Interface edits in a minibinder against a stage 0 sporulation protein A homolog

A site made of a β-strand and its neighboring helices poses two chemical problems at once: the strand's backbone needs hydrogen-bond partners, while the nonpolar side chains around it need shelter from water. Here an 89-residue minibinder meets such a site on the stage 0 sporulation protein A homolog from Eubacteriales. All structures and binding changes are computational predictions, not experimental observations.

Target sequence: MVIGIIEDDTLLRKSLDISLQNKGYTTILAGSRKEAIKNIDSSVDLLIVDIGLPDGDGINLYQELQKNGRIPAIFLTAKDDEKDMLKAFDIGADDYVVKPFSIKVLL

Starting binder sequence: PSLEERFQVFILVLVLYVIDVIKERGDKSMIAFIKENKSEEDGKTTYDVTIALKDSNGKKEIIRFTPEIVEEFIEDDEIFEAMEEYVNN

In silico complex, binder last:
């Protein structure tokens, strides 16, 4: 499984990279929109995207990368972009259901 | 560990969970949003998570970790230790 990490914060990017590689995953790194367009291709199975990139909006970048096929994504942000994210995923506000997540199932 | 350090471990746990969901679902669409919030009154930082799923039949789900739920993961010492063990094994 190939994981794309699009994050300009070097410490966070390295931490994710090291931890995922230690779990046996392959990673592709980008610190900017330009690097992501250059480095991210159809081999990527999951994207981790910081919305606040230095040279562009991470949601806009994600939409650009989806033109060649859908890629699941995790967005990291301090912004309130939830509505735009759900709109991009074609989910209306009335579909919003809170499900309890059991730590015992995961751990 | 600080709250921020505990949250970074939680991010790793969530990423690993999302990977397992993708592996089990195959070609299903998924996006997640991990958001940092600051309280206006005391400047306290909290976090929430929204996971949007679409299955092969087009059925849509949203799973939400409210700030209170995320706080349980990062502030409870037993849960945090279990998260660290999961990430490191």
């Amino acid at each position: 499984m190939v994981i794309g990490i699009i994050e300009d914060d070097t410490l966070l990017r390295k931490s994710l990279d090291i931890s995922l590689q230690n779990k046996g995953y392959t990673t592709i790194l980008a610190g900017s929109r330009k690097e992501a367009i250059k480095n991210i291709d159809s081999s990527v199975d999951l994207l981790i995207v910081d919305i606040g990139l230095p040279d562009g909006d991470g949601i806009n970048l994600y939409q650009e990368l989806q033109k060649n096929g859908r890629i699941p994504a995790i967005f990291l942000t301090a912004k309130d972009d939830e509505k735009d994210m759900l709109k991009a995923f074609d989910i209306g506000a009335d579909d919003y259901v809170v499900k309890p997540f059991s730590i015992k199932v995961l751990l | 560990p600080s709250l921020e350090e505990r949250f970074q471990v939680f991010i790793l746990v969530l990423v690993l969970y999302v990977i397992d969901v993708i592996k089990e679902r195959g070609d299903k669409s998924m996006i997640a949003f991990i958001k940092e919030n600051k309280s206006e009154e005391d400047g306290k930082t909290t976090y929430d998570v929204t996971i949007a799923l679409k299955d092969s039949n087009g059925k849509k789900e949203i799973i939400r970790f409210t700030p209170e739920i995320v706080e349980e993961f990062i502030e409870d010492d037993e849960i945090f230790e279990a998260m660290e063990e999961y990430v490191n094994n």

Edits always refer to binder residues. Each trial is made on, and compared with, the running best, which is initially the starting design.

1. I31K replaces a strand 1 isoleucine that rests against target F75, M85 and F89. The edit is predicted to strengthen binding and is carried forward. The lysine lies against target Y62, F89 and I91. Its methylene chain may supply nonpolar contact while the amine stays solvated, though the contacts alone do not establish the cause.

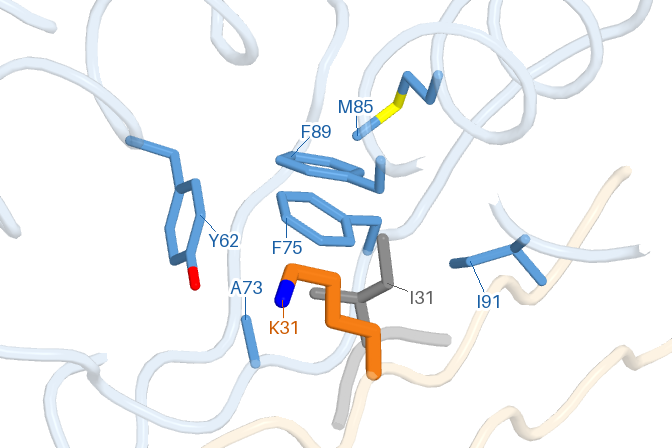
I31K, with the old side chain in gray, the new one in orange, and target residues including Y62, F75 and F89 in blue. Each close-up shows one of several predicted models, with close polar atoms joined by dashes; only those that persist from model to model count as bonds in the text.

2. K60I removes a strand 3 lysine that touches target Y96, forms a salt bridge with D95 and pairs with the V97 backbone. Predicted affinity is essentially unchanged, and the running best stands. The isoleucine touches target I91 instead, so nonpolar contact may offset the lost polar interactions.

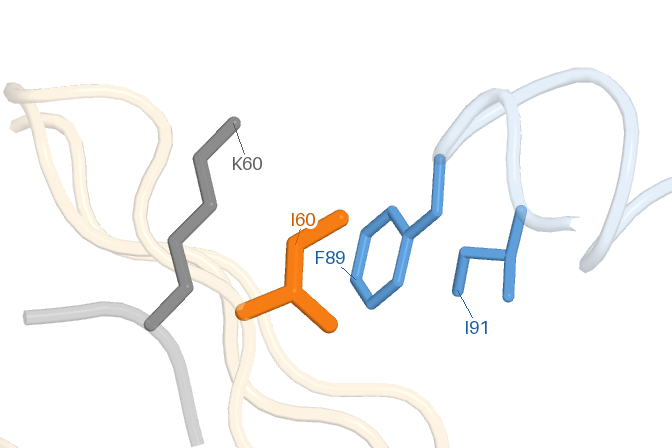
K60I near target F89 and I91, with the old binder superimposed on the new pose.

3. Y17N+A32F alters a helix 1 tyrosine lying on target V105 and L106, and a strand 1 alanine that touches target I74 and makes backbone hydrogen bonds with A73 and F75. The pair is computed to be neutral and is dropped. N17 retains target L106, and F32 keeps the alanine's contacts, suggesting that the strand pairing can accommodate a larger nonpolar side chain here.

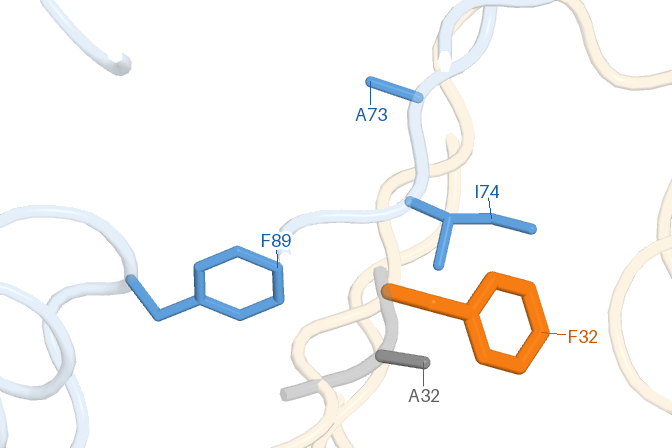
A32F beside target A73, I74 and F89.

4. K31W+V87E changes the lysine against target Y62, F89 and I91, and a helix 3 valine whose backbone hydrogen-bonds to target K23. The variant comes out level in the prediction and is not kept. W31 contacts target F75 and F89, while E87 hydrogen-bonds to target S19. Position 31 may not require a positive charge, although the two edits could mask each other.

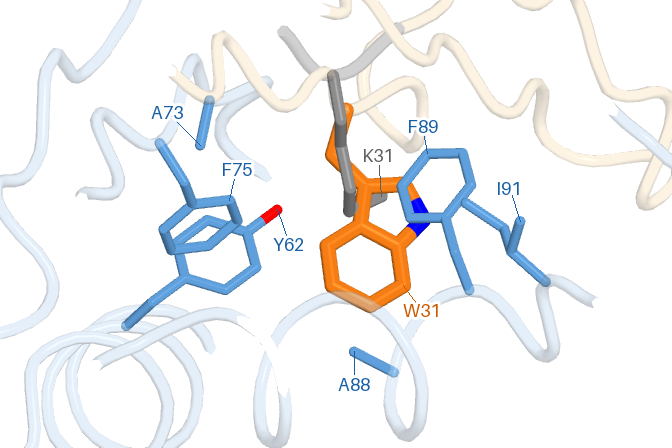
K31W among target Y62, F75, F89 and I91.

5. K23L+F33I replaces a helix 1 lysine that touches target M1 and hydrogen-bonds to Y25, and a strand 1 phenylalanine against target F75, M85, L86, F89 and I91. The result is a better predicted binder, and both edits join I31K in the running best. L23 reaches target L46 as well as M1 and Y25; I33 retains target F75, M85 and F89. Leucine plausibly suits its nonpolar surroundings better than lysine, but neither edit can be credited alone.

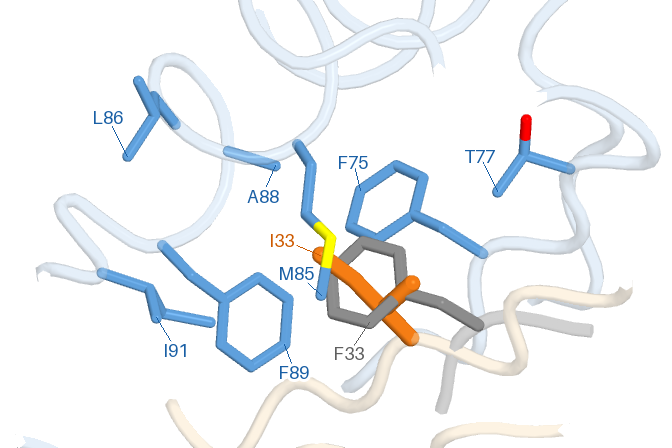
F33I with target residues including F75, M85, L86 and F89.

6. S29K+N89H changes two loop residues, a serine hydrogen-bonded to target R70 and an asparagine that only grazes target N22 and K23. Predicted binding holds steady, and neither edit is retained. K29 gives up the hydrogen bond and brushes target N68 and G69, while H89 remains peripheral. The serine's bond probably contributes little.

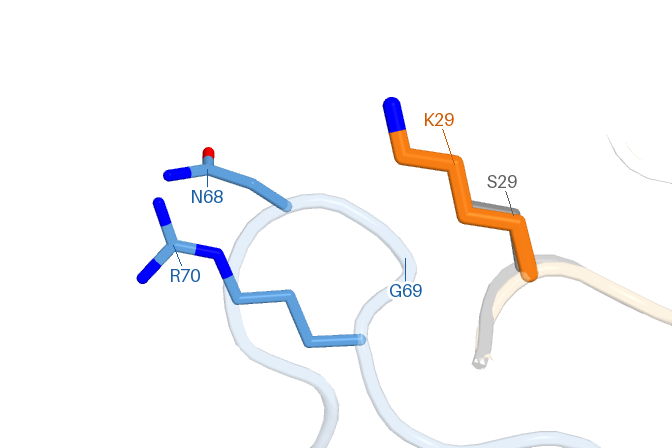
S29K near target N68, G69 and R70.

7. S29N+E72P replaces the same serine on target R70, along with a helix 2 glutamate that forms a salt bridge with target K104. The computed effect is negligible, leaving the running best in place. N29 preserves the hydrogen bond, whereas P72 has no persistent target contact. The salt bridge may be worth little because water competes for both charges.

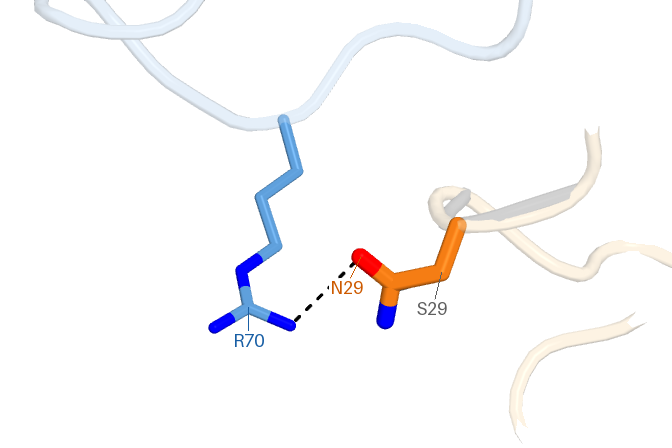
S29N beside target R70.

8. K28R edits a loop lysine at the fringe of target R70, I71 and P72. Predicted affinity scarcely moves, and the edit is set aside. The arginine gains a hydrogen bond to the target R70 backbone, which may merely replace a bond to water.

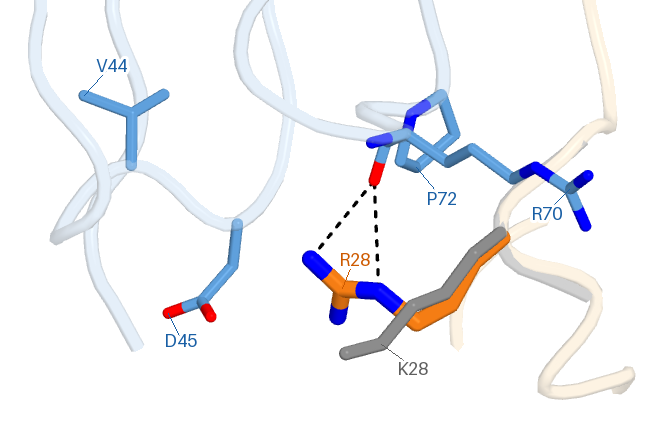
K28R with target V44, D45, R70 and P72.

9. Y17F removes the hydroxyl from a tyrosine that now lies on target I103 and L106. The variant is a comparable predicted binder and is not adopted. The phenylalanine contacts target F101 and L106, and the hydroxyl appears dispensable.

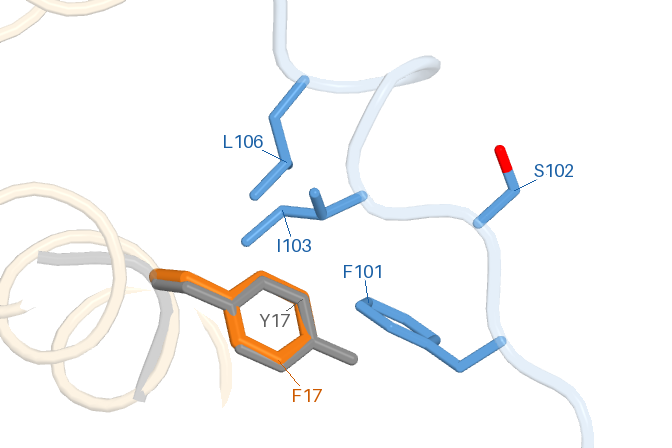
Y17F near target F101, I103 and L106.

10. I33A shortens the isoleucine against target F75, M85 and F89. The prediction shows no appreciable change, so I33 stays. Alanine still touches target M85 and F89 but loses F75, suggesting that bulk at this position matters little.

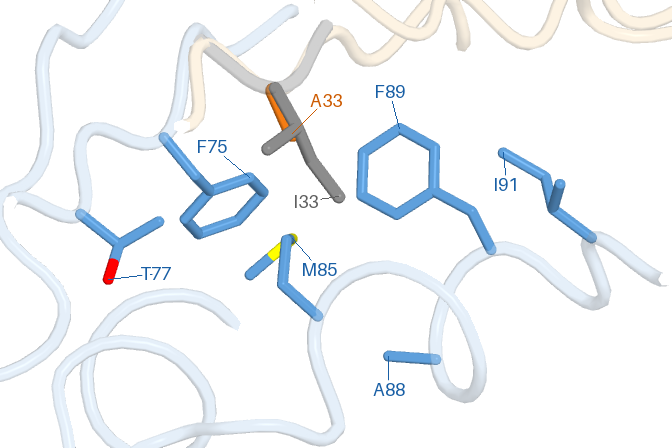
I33A with target residues including F75, M85 and F89.

11. L14E puts a charge in place of a helix 1 leucine that touches target I103. The edit is computed to be neutral and is not kept. The glutamate makes no lasting target contact, and binder Y17 and F65 also lose target I103. The carboxylate can probably remain in water at little cost.

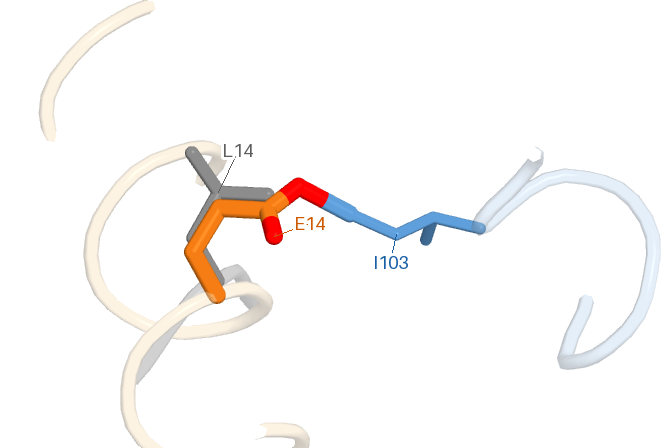
L14E beside target I103.

12. K28R+F73Y combines the edit near target R70 with a change to a helix 2 phenylalanine against target I103, K104 and L107. The pair ties with the running best in the prediction and is dropped. R28 again bonds to the target R70 backbone, while Y73 retains only target I103. Binder A82 picks up target L107, which may partly compensate.

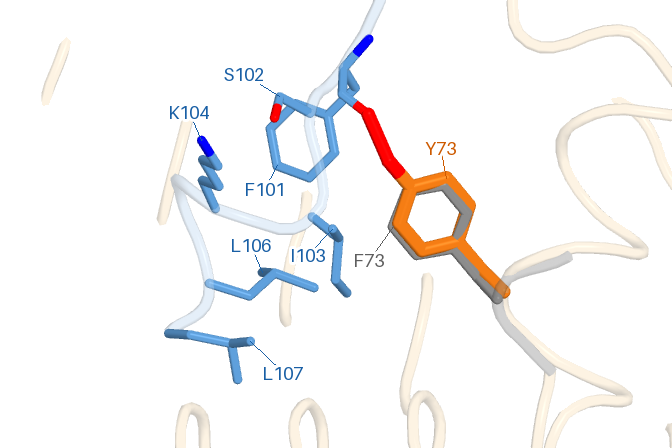
F73Y with target residues including I103, K104 and L107.

13. L23E+K54P replaces the leucine against target M1, Y25 and L46, and a strand 2 lysine that touches target F89 and hydrogen-bonds to its backbone. Predicted affinity decreases sharply, and both edits are rejected. E23 retains only target M1, P54 has no stable target contact, and the binder shifts on the target. A carboxylate may suit the nonpolar patch poorly, and proline may disrupt the strand; this trial cannot separate the two.

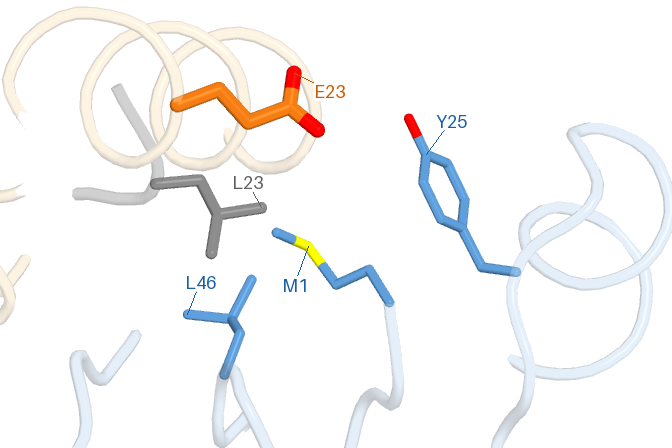
L23E near target M1, Y25 and L46.

14. I34W enlarges a strand 1 isoleucine that sits against target I74 and L76 and makes backbone hydrogen bonds with F75 and T77. The edit is predicted to weaken binding and is discarded. Tryptophan still touches target I74 and L76, but the backbone bonds disappear. The bulky indole probably holds the strands too far apart to pair at this point.

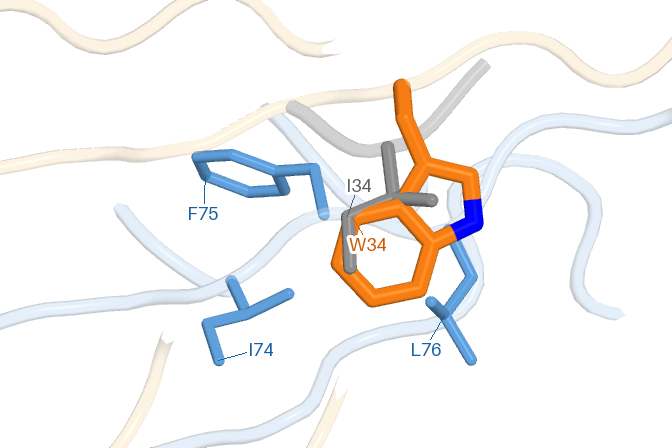
I34W beside target I74, F75 and L76.

15. I79K changes a helix 3 isoleucine in marginal contact with target L107. Computed binding is about the same, and the running best stands. The lysine finds no regular partner on the target and presumably faces solvent. The salt bridge from binder E72 to target K104 is again lost without evident cost.

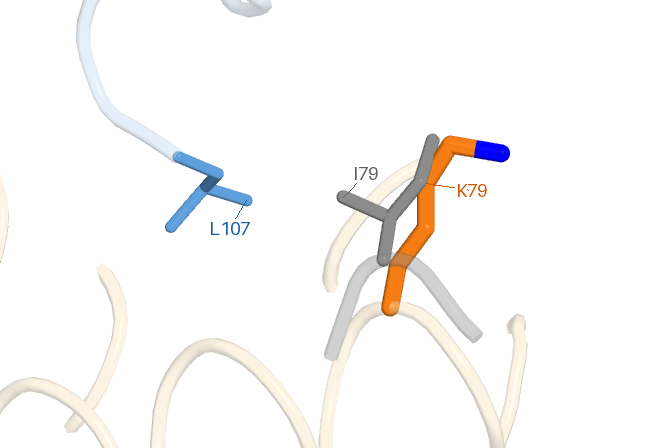
I79K near target L107.

16. K28R+K60I replaces the lysine bordering target R70 and the lysine that now bonds to the target D90 backbone and forms a salt bridge with D95. The combination comes out neither ahead nor behind in the prediction and is not retained. R28 bonds to the target R70 backbone; I60 contacts target F89, I91 and Y96 and pairs with the V97 backbone. These gains may only balance the lost interactions, consistent with each edit's neutrality alone.

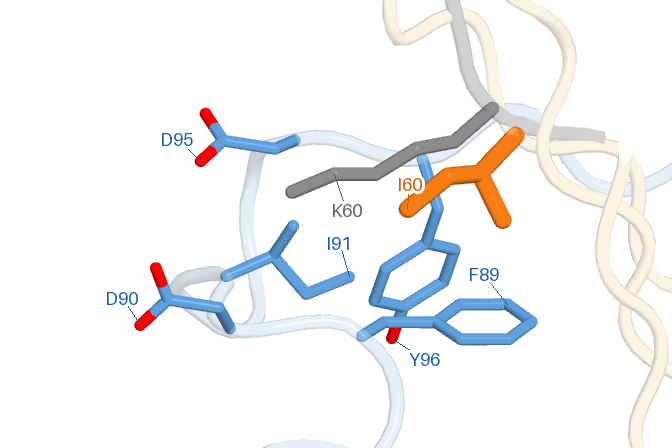
K60I among target F89, D90, I91, D95 and Y96.

17. V13M lengthens a helix 1 valine that just reaches target I103. Predicted affinity stays level, and valine is kept. The methionine contacts target L107, but binder L23 loses target M1 and binder F73 loses target I103, so packing seems to be redistributed without net gain.

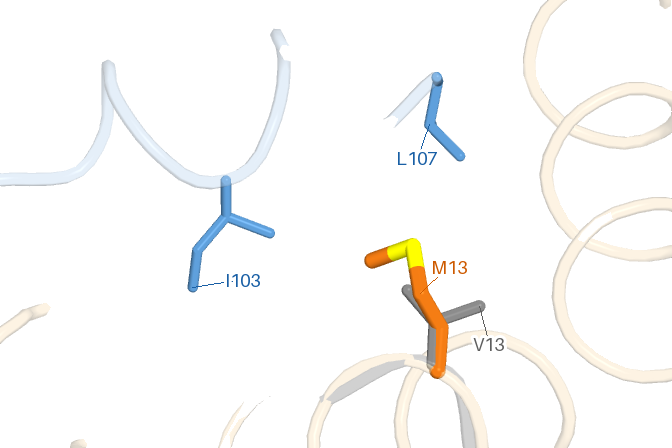
V13M near target I103 and L107.

18. A32E replaces the alanine that touches target I74 and pairs with the A73 and F75 backbone. The edit is computed to be strongly unfavorable and is rejected. Glutamate keeps the backbone bonds but loses the contact with target I74, and binder L23 loses target L46. Because phenylalanine is tolerated here in trial 3, the likely cause is charge in a nonpolar environment rather than size.

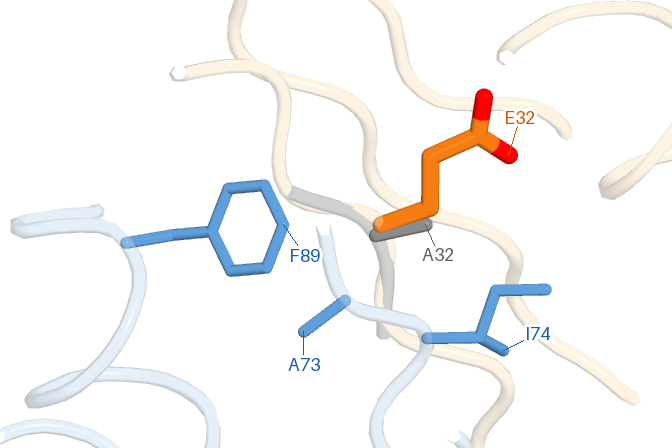
A32E beside target A73, I74 and F89.

The overall best design is K23L+I31K+F33I, from trial 5. It is a better predicted binder than the starting design, and its interface is modelled with confidence.

Final binder sequence: PSLEERFQVFILVLVLYVIDVILERGDKSMKAIIKENKSEEDGKTTYDVTIALKDSNGKKEIIRFTPEIVEEFIEDDEIFEAMEEYVNN

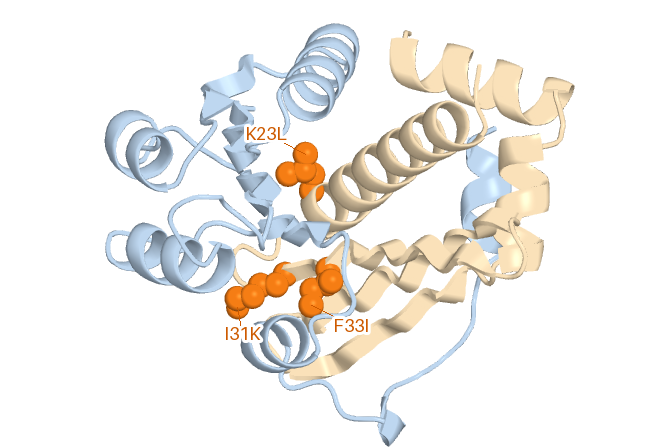
The final complex, with the target in pale blue, the binder in pale orange, and the side chains from K23L, I31K and F33I as orange spheres.

The predictions favor a binder that pairs its backbone, through M30, A32, I34 and E36, with the target strand at A73, F75 and T77. Binder position 32 is best kept nonpolar, and position 34 does better with isoleucine than with tryptophan. Alongside this strand, binder I19, I22 and L23 cover the patch formed by target M1, I3, Y25, L46 and I74. Aliphatic side chains appear to suit it, although the evidence at position 23 comes only from paired edits. Near target F89, lysine is favored over isoleucine at binder position 31, while position 33 accepts either isoleucine or alanine.

The predictions are largely indifferent to the edits tried in the loops, at binder position 60 and opposite the target's C-terminal helix, where additional contacts bring no evident gain. They argue against a negative charge at binder position 32, bulk that breaks the strand pairing at 34, and the combination of glutamate at 23 with proline at 54.